The target is ribonuclease Z from Flavobacterium.

Target sequence: MKVEAHGHTNILKDTQGDLTAFIMKVSHEHKSFSDKNLVVDLSAHQSLTKKHLIEFTPLCRMHSKGKKSFVIVCENVNFTEMPKELVVVPTRQEALDLIEMDEIERDLGF

Starting nanobody, numbered sequentially along the chain: QVQLQESGGGLVQAGGSLRLSCAASGSLDSIFYVGWYRQAPGKQRELVAVIGRRFTLYADSVKGRFTISRDNAKNTVYLQMDSLRPEDTAVYYCNAVSREDRSQRYWGQGTQVTVSS

Nothing here rests on a binding measurement; every structure and every effect is a prediction.

Does F32Y/Y33F leave the nanobody binding better or worse than the starting design? Worse, by prediction. The mutations move a hydroxyl from one CDR1 aromatic ring to its neighbour. Neither design settles into a reliable pose, so no contact explains the difference. The starting design remains our template, the best so far, on which the next step builds.

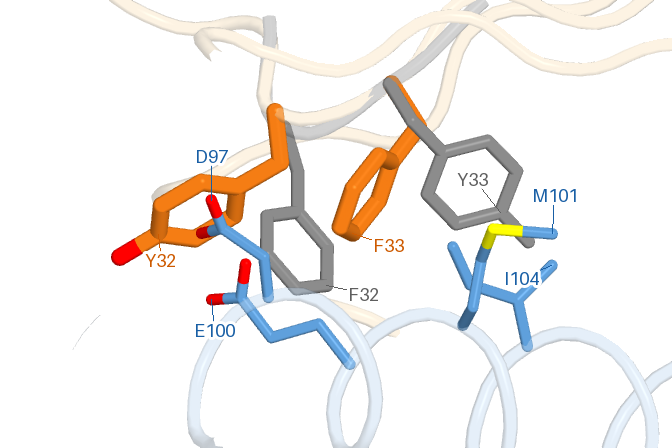
F32Y/Y33F near target Asp97, Glu100, Met101 and Ile104, with the old binder laid onto the new pose, old side chains gray, new ones orange and target residues blue. Only one of the repeated predictions is pictured each time, with dashes for its possible hydrogen bonds; the text goes by what most predictions agree on, which may be fewer bonds.

How does Y33F/G52K compare with the template? It probably underperforms. Position 33 again loses its hydroxyl, while a long, positive lysine replaces a glycine in CDR2. The binder's placement is still uncertain, and we cannot say which mutation is responsible.

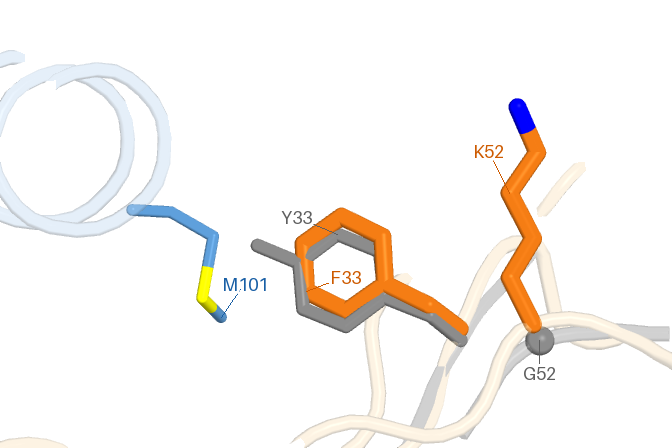
Y33F/G52K near target Met101, with the old binder laid onto the new pose.

Can you tell whether R102S improves or worsens binding? It is predicted to worsen it. CDR3 gives up a long, charged side chain for a short, neutral one, but without a trustworthy pose we cannot name a lost partner.

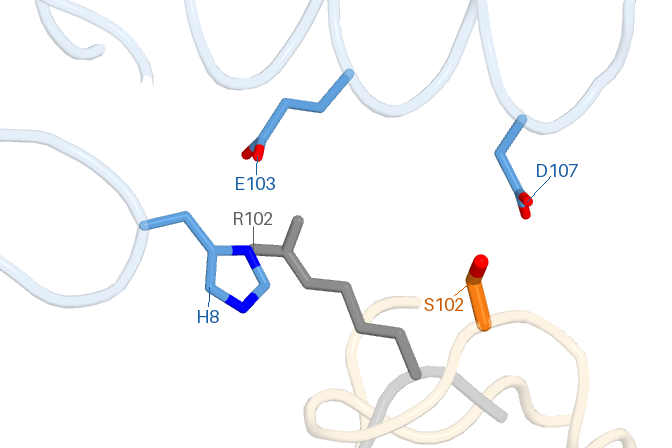
R102S with target His8, Glu103 and Asp107.

Would you keep S103D or drop it? Keep it; predicted binding improves, and this becomes the template. The binder now takes up a well-defined pose, yet its new Asp103, in CDR3, makes no lasting contact with the target. Perhaps the aspartate helps to shape the loop, though the contacts do not show how.

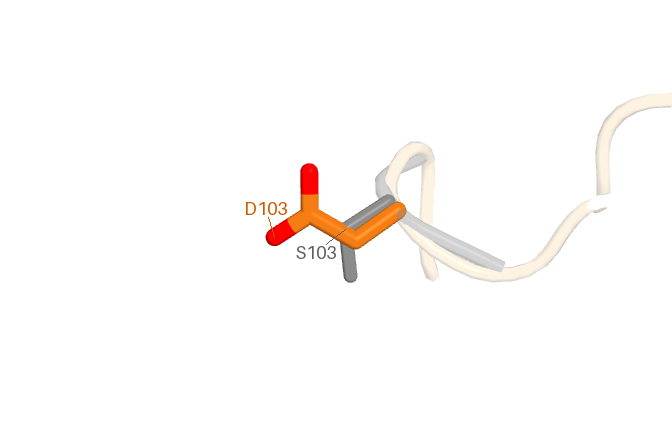
S103D, with no target residue close enough to be drawn.

Does F32R/D103K gain affinity? No, predicted affinity falls sharply, and the defined pose disappears. In the template, the CDR1 ring of Phe32 lies against Glu103 and Ile104 of a target helix. This step replaces that ring and also reverses the charge at binder position 103, so either change could be costly.

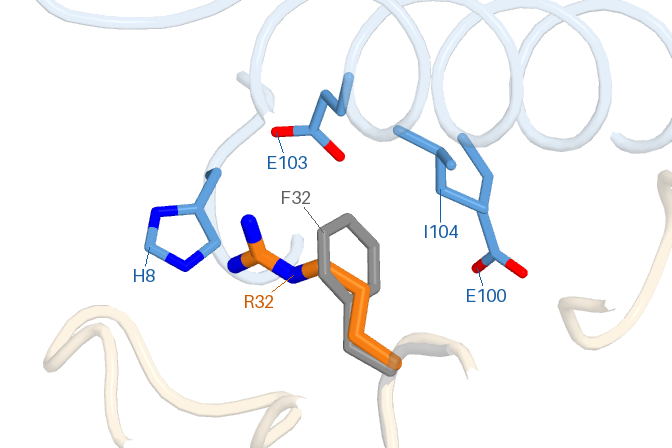
F32R with target His8, Glu100, Glu103 and Ile104, the variant laid onto the earlier design's pose.

Is the binder better or worse off with F32G/G52S? Far worse, the prediction says, with no dependable pose. Glycine leaves nothing to cover target Glu103 and Ile104 as Phe32 does. Meanwhile the binder's Gly52 just grazes Ile104, and even a serine might crowd that spot. The two effects cannot be separated.

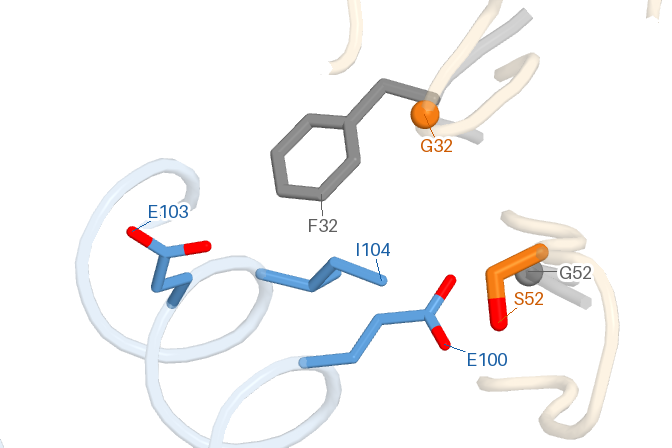
F32G/G52S with target Glu100, Glu103 and Ile104.

How would you rate R102L against the template? It probably falls far short. The binder's Arg102 rests against target His8 and forms a salt bridge with target Glu103. Leucine has neither the reach nor the charge for that pairing, which may be why the pose becomes uncertain.

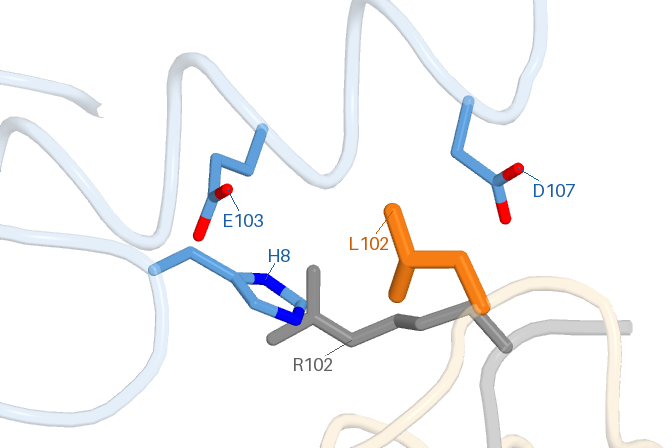
R102L with target His8, Glu103 and Asp107.

Does Y33R help or harm binding? It harms it greatly in the model, and the binder no longer finds a clear position. Its Tyr33 lies across target Ile104, Asp107 and Leu108 and hydrogen-bonds to Asp107. Arginine could in principle pair with that aspartate, but it is probably a poor substitute for a flat ring over the neighbouring hydrophobic side chains.

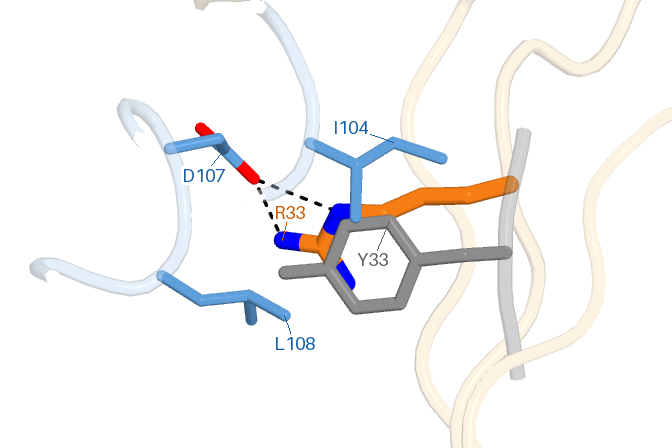
Y33R with target Ile104, Asp107 and Leu108.

Should R102W stay or go? It goes; predicted binding suffers. The binder's tryptophan does lie against target His8 and Glu103, and the pose survives as it does not with leucine. The salt bridge is gone, however, so bulk seems to replace only part of what arginine supplies.

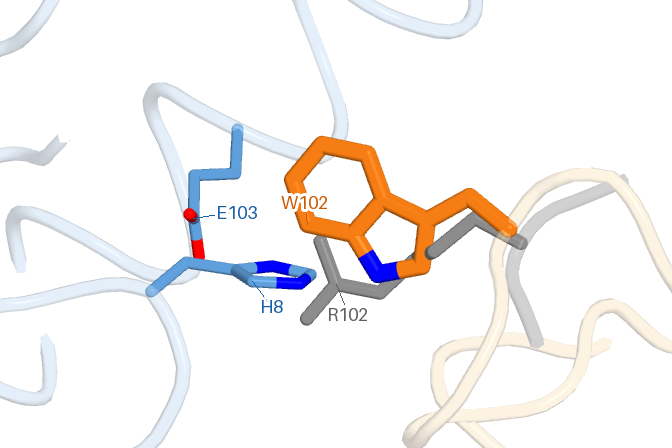
R102W with target His8 and Glu103.

Is R53Y/F55H a gain in affinity? No, the computed affinity drops. In CDR2, Phe55 covers target Met101, Ile104 and Glu105, whereas histidine sits against Glu100 and Met101. Both new residues hydrogen-bond through their backbones to target Glu100, which Arg53 only brushes. Elsewhere, the binder's Leu57 leaves target Phe110 and its Arg99 loses a salt bridge to Glu100. The new bonds apparently do not repay these losses.

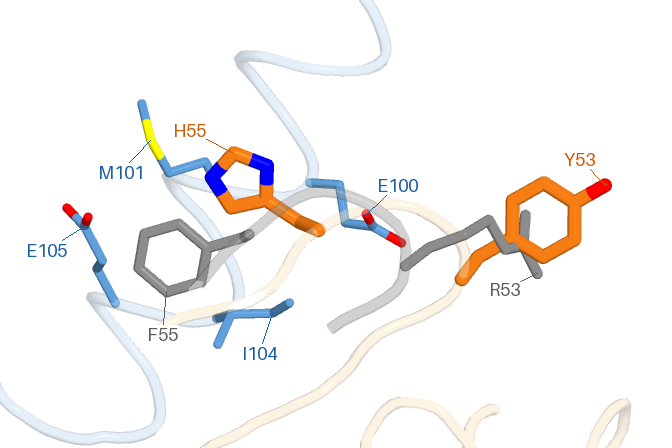
R53Y/F55H with target Glu100, Met101, Ile104 and Glu105.

Does F55Y/L57M make for better or worse binding? Better, as modelled, and both mutations enter the template. The binder's Tyr55 keeps the ring contacts with target Met101, Ile104 and Glu105 and adds a hydrogen bond to Glu105. Met57 rests on target Phe110, as leucine does. The added bond is an appealing explanation, but neither mutation is tested alone.

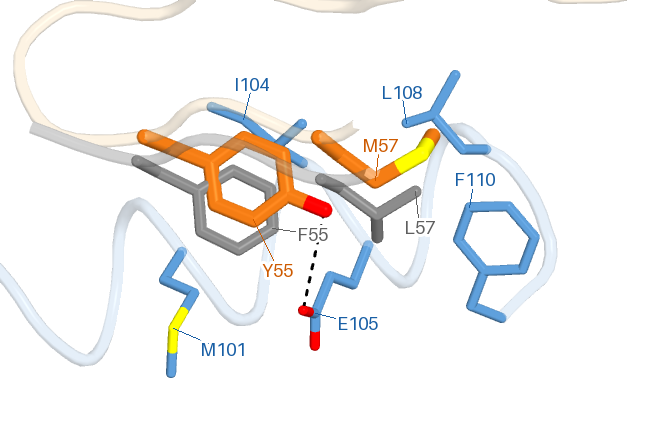
F55Y/L57M with target Met101, Ile104, Glu105, Leu108 and Phe110.

Where does R99D stand against the template? It probably outperforms it by a wide margin, and becomes the new template. CDR3 surrenders the salt bridge from Arg99 to target Glu100, and the backbone of Asp99 hydrogen-bonds to target His8. Other loops gain too: Phe32 reaches target Asp107, the Arg53 backbone bonds to target Glu100, and Arg54 meets target Gln93. This suggests that the whole binder seats better, and that a salt bridge can be worth less than the fit it prevents.

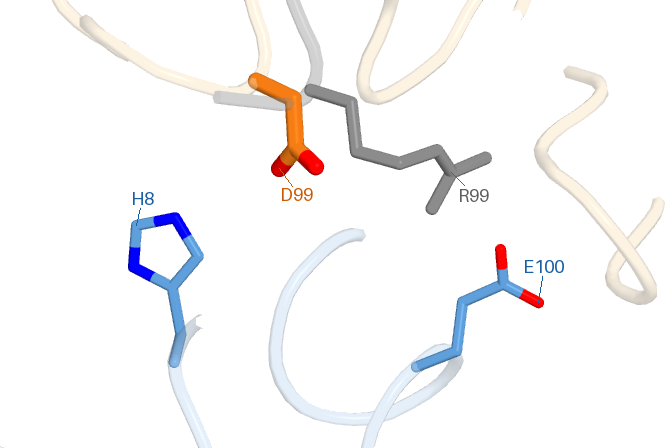
R99D with target His8 and Glu100.

Can you say whether F32I/Y55F strengthens or weakens binding? It is expected to weaken it severely, leaving no reliable pose. Isoleucine replaces the ring that spans target Glu103, Ile104 and Asp107, and Phe55 lacks the hydroxyl that bonds to target Glu105. Earlier designs hold a pose with Phe55, which casts suspicion on Ile32 without proving the case.

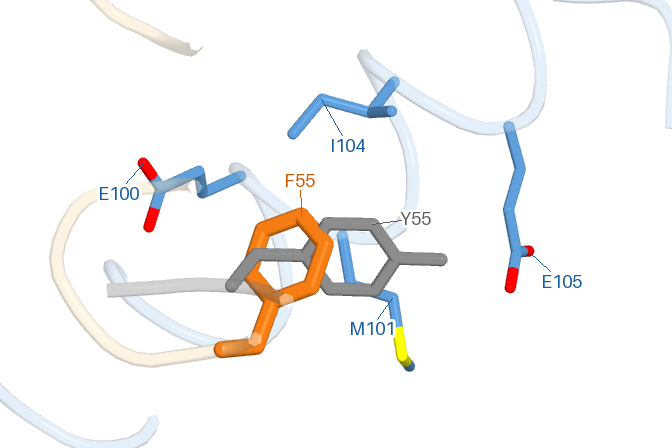
Y55F with target Glu100, Met101, Ile104 and Glu105.

Would you hold on to R105K or discard it? Discard it; computed binding declines. Lysine preserves the salt bridge from this CDR3 position to target Asp107, but the binder's Asp99 loses its backbone bond to target His8. Arginine's broader tip may hold the loop in a way that the same charge on lysine cannot.

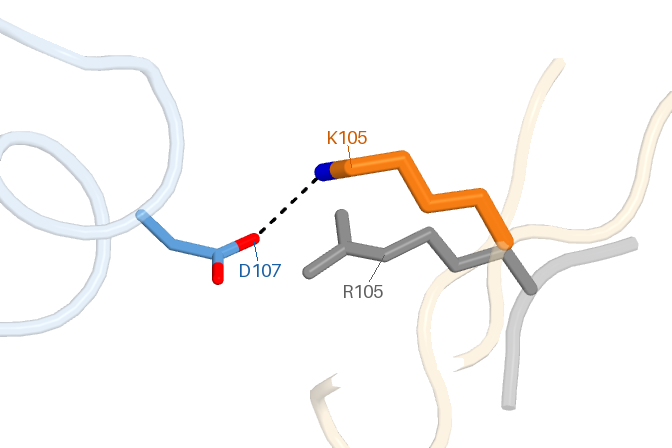
R105K with target Asp107.

Does Y55D raise affinity? No, it is predicted to lower it greatly. The binder's Asp55 keeps a backbone bond to target Glu100 but brings a negative charge close to that glutamate, and it no longer reaches target Ile104 or Glu105. Met57 moves off target Phe110 onto Met101, Ile104 and Glu105, while the binder's Val50 loses target Leu108. Repulsion and the missing ring probably both contribute.

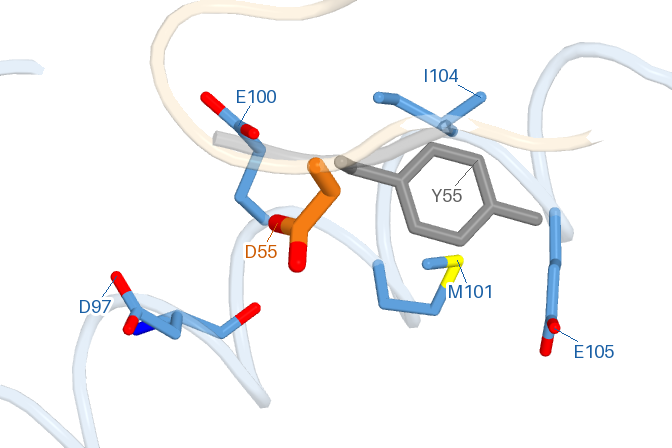
Y55D with target Asp97, Glu100, Met101, Ile104 and Glu105.

With F32R on its own, is binding better or worse? Worse, according to the prediction. The binder's Arg32 looks well supplied, with a hydrogen bond to target His8, a salt bridge to target Glu103 and contact with Ile104. But the ring's contact with target Asp107 is lost, and the binder's Arg102 now sits near the positive target Lys68. The phenylalanine's fit seems to outweigh the added polar bonds.

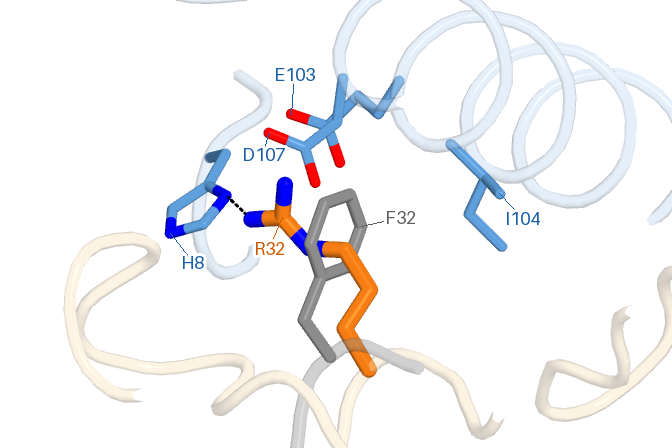
F32R with target His8, Glu103, Ile104 and Asp107.

How does F32Y/R53D measure up to the template? It probably does far worse. The binder's Tyr32 gains a hydrogen bond to target Glu103 but loses touch with Asp107. Its Asp53 retains the backbone bond to target Glu100 while placing a like charge beside it. That repulsion is a plausible cause, though the tyrosine may share the blame.

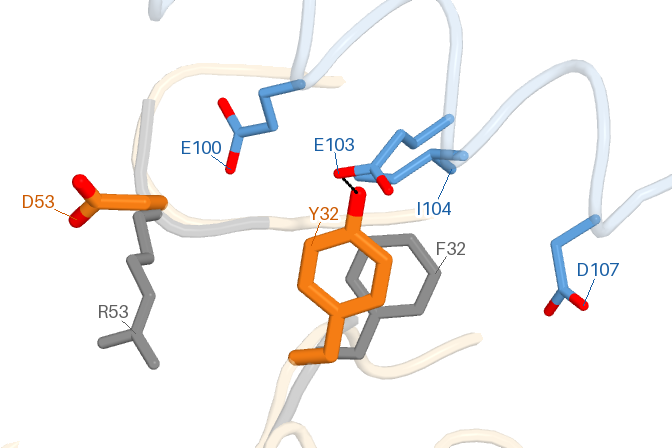
F32Y/R53D with target Glu100, Glu103, Ile104 and Asp107.

Will Y33W/Y55N improve or worsen binding? The model has it worsening greatly. The binder's Trp33 reproduces the contacts of tyrosine, including the hydrogen bond to target Asp107. Asn55 bonds to target Glu100 and the backbone of Asp97, but abandons Ile104 and Glu105. The binder's Phe32 and Arg54 shift toward target Glu100, and its Val50 leaves Leu108. Losing the ring at 55 looks the likelier problem, although the larger tryptophan could also displace the binder.

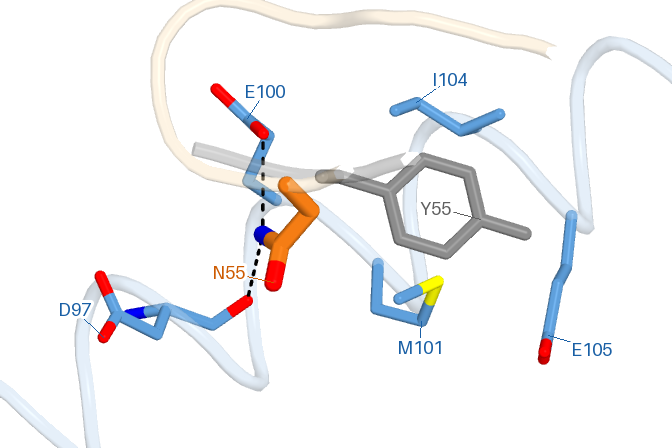
Y55N with target Asp97, Glu100, Met101, Ile104 and Glu105.

Would you keep R102Q or drop it? Drop it; binding is predicted to suffer. The binder's glutamine only skims target His8 and Glu103 and cannot form the salt bridge, and Phe32 loses target Asp107. With serine, leucine and tryptophan also falling short, this position appears to need arginine's combination of length and charge.

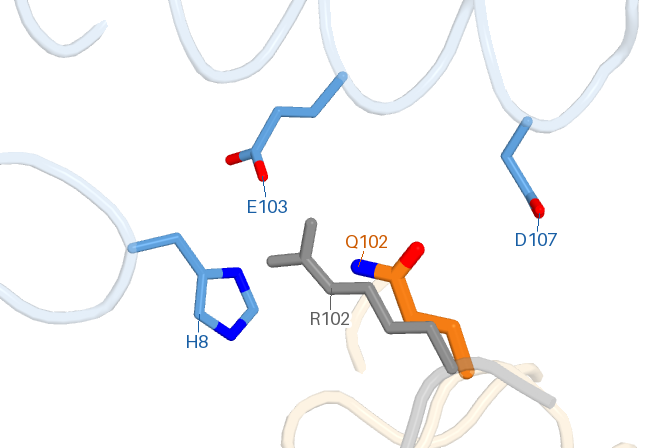
R102Q with target His8, Glu103 and Asp107.

The best design overall carries F55Y/L57M/R99D/S103D. It is predicted to bind far better than the starting nanobody, with a well-defined interface.

Its sequence is: QVQLQESGGGLVQAGGSLRLSCAASGSLDSIFYVGWYRQAPGKQRELVAVIGRRYTMYADSVKGRFTISRDNAKNTVYLQMDSLRPEDTAVYYCNAVSDEDRDQRYWGQGTQVTVSS

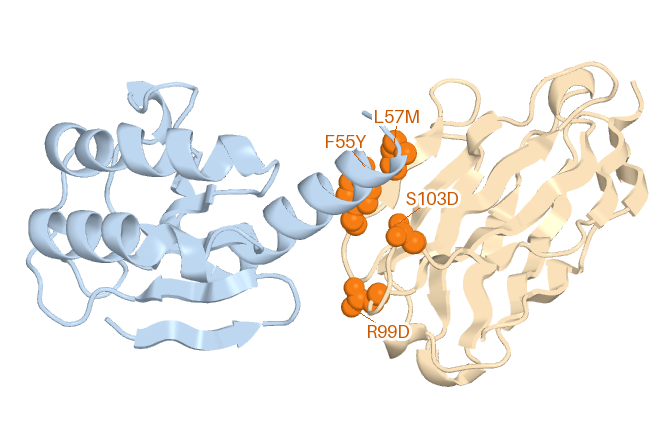
The whole final complex, with the target pale blue, the binder pale orange and the side chains that differ from the start as orange spheres.

What, then, does this target want from a binder? It offers a helical surface where acidic residues surround Met101, Ile104 and Leu108, and the predictions favor covering that surface with aromatic rings. On the binder, that means Phe32 over target Glu103, Ile104 and Asp107, Tyr33 over Ile104 and Leu108 with a hydrogen bond to Asp107, and Tyr55 over Met101 and Ile104 with a hydrogen bond to Glu105. The binder's Leu47 and Val50 add hydrophobic cover for target Leu108, and its Met57 does so for Phe110.

Around these rings, the predictions favor binder arginines: Arg102 paired with target Glu103, Arg105 with Asp107, and Arg54 with Asp97, though Arg54 is never varied. The backbone of binder residues 53 to 55 holds target Glu100. Aspartate is favored at binder positions 99 and 103, apparently for its effect on how the binder sits, since neither forms a salt bridge with the target.

The predictions argue against trading the rings for small or charged side chains, putting an acid at binder position 53 or 55 beside target Glu100, and replacing the binder's Arg102 or Arg105. An extra hydrogen bond or salt bridge is not expected to help when it costs the fit along the helix.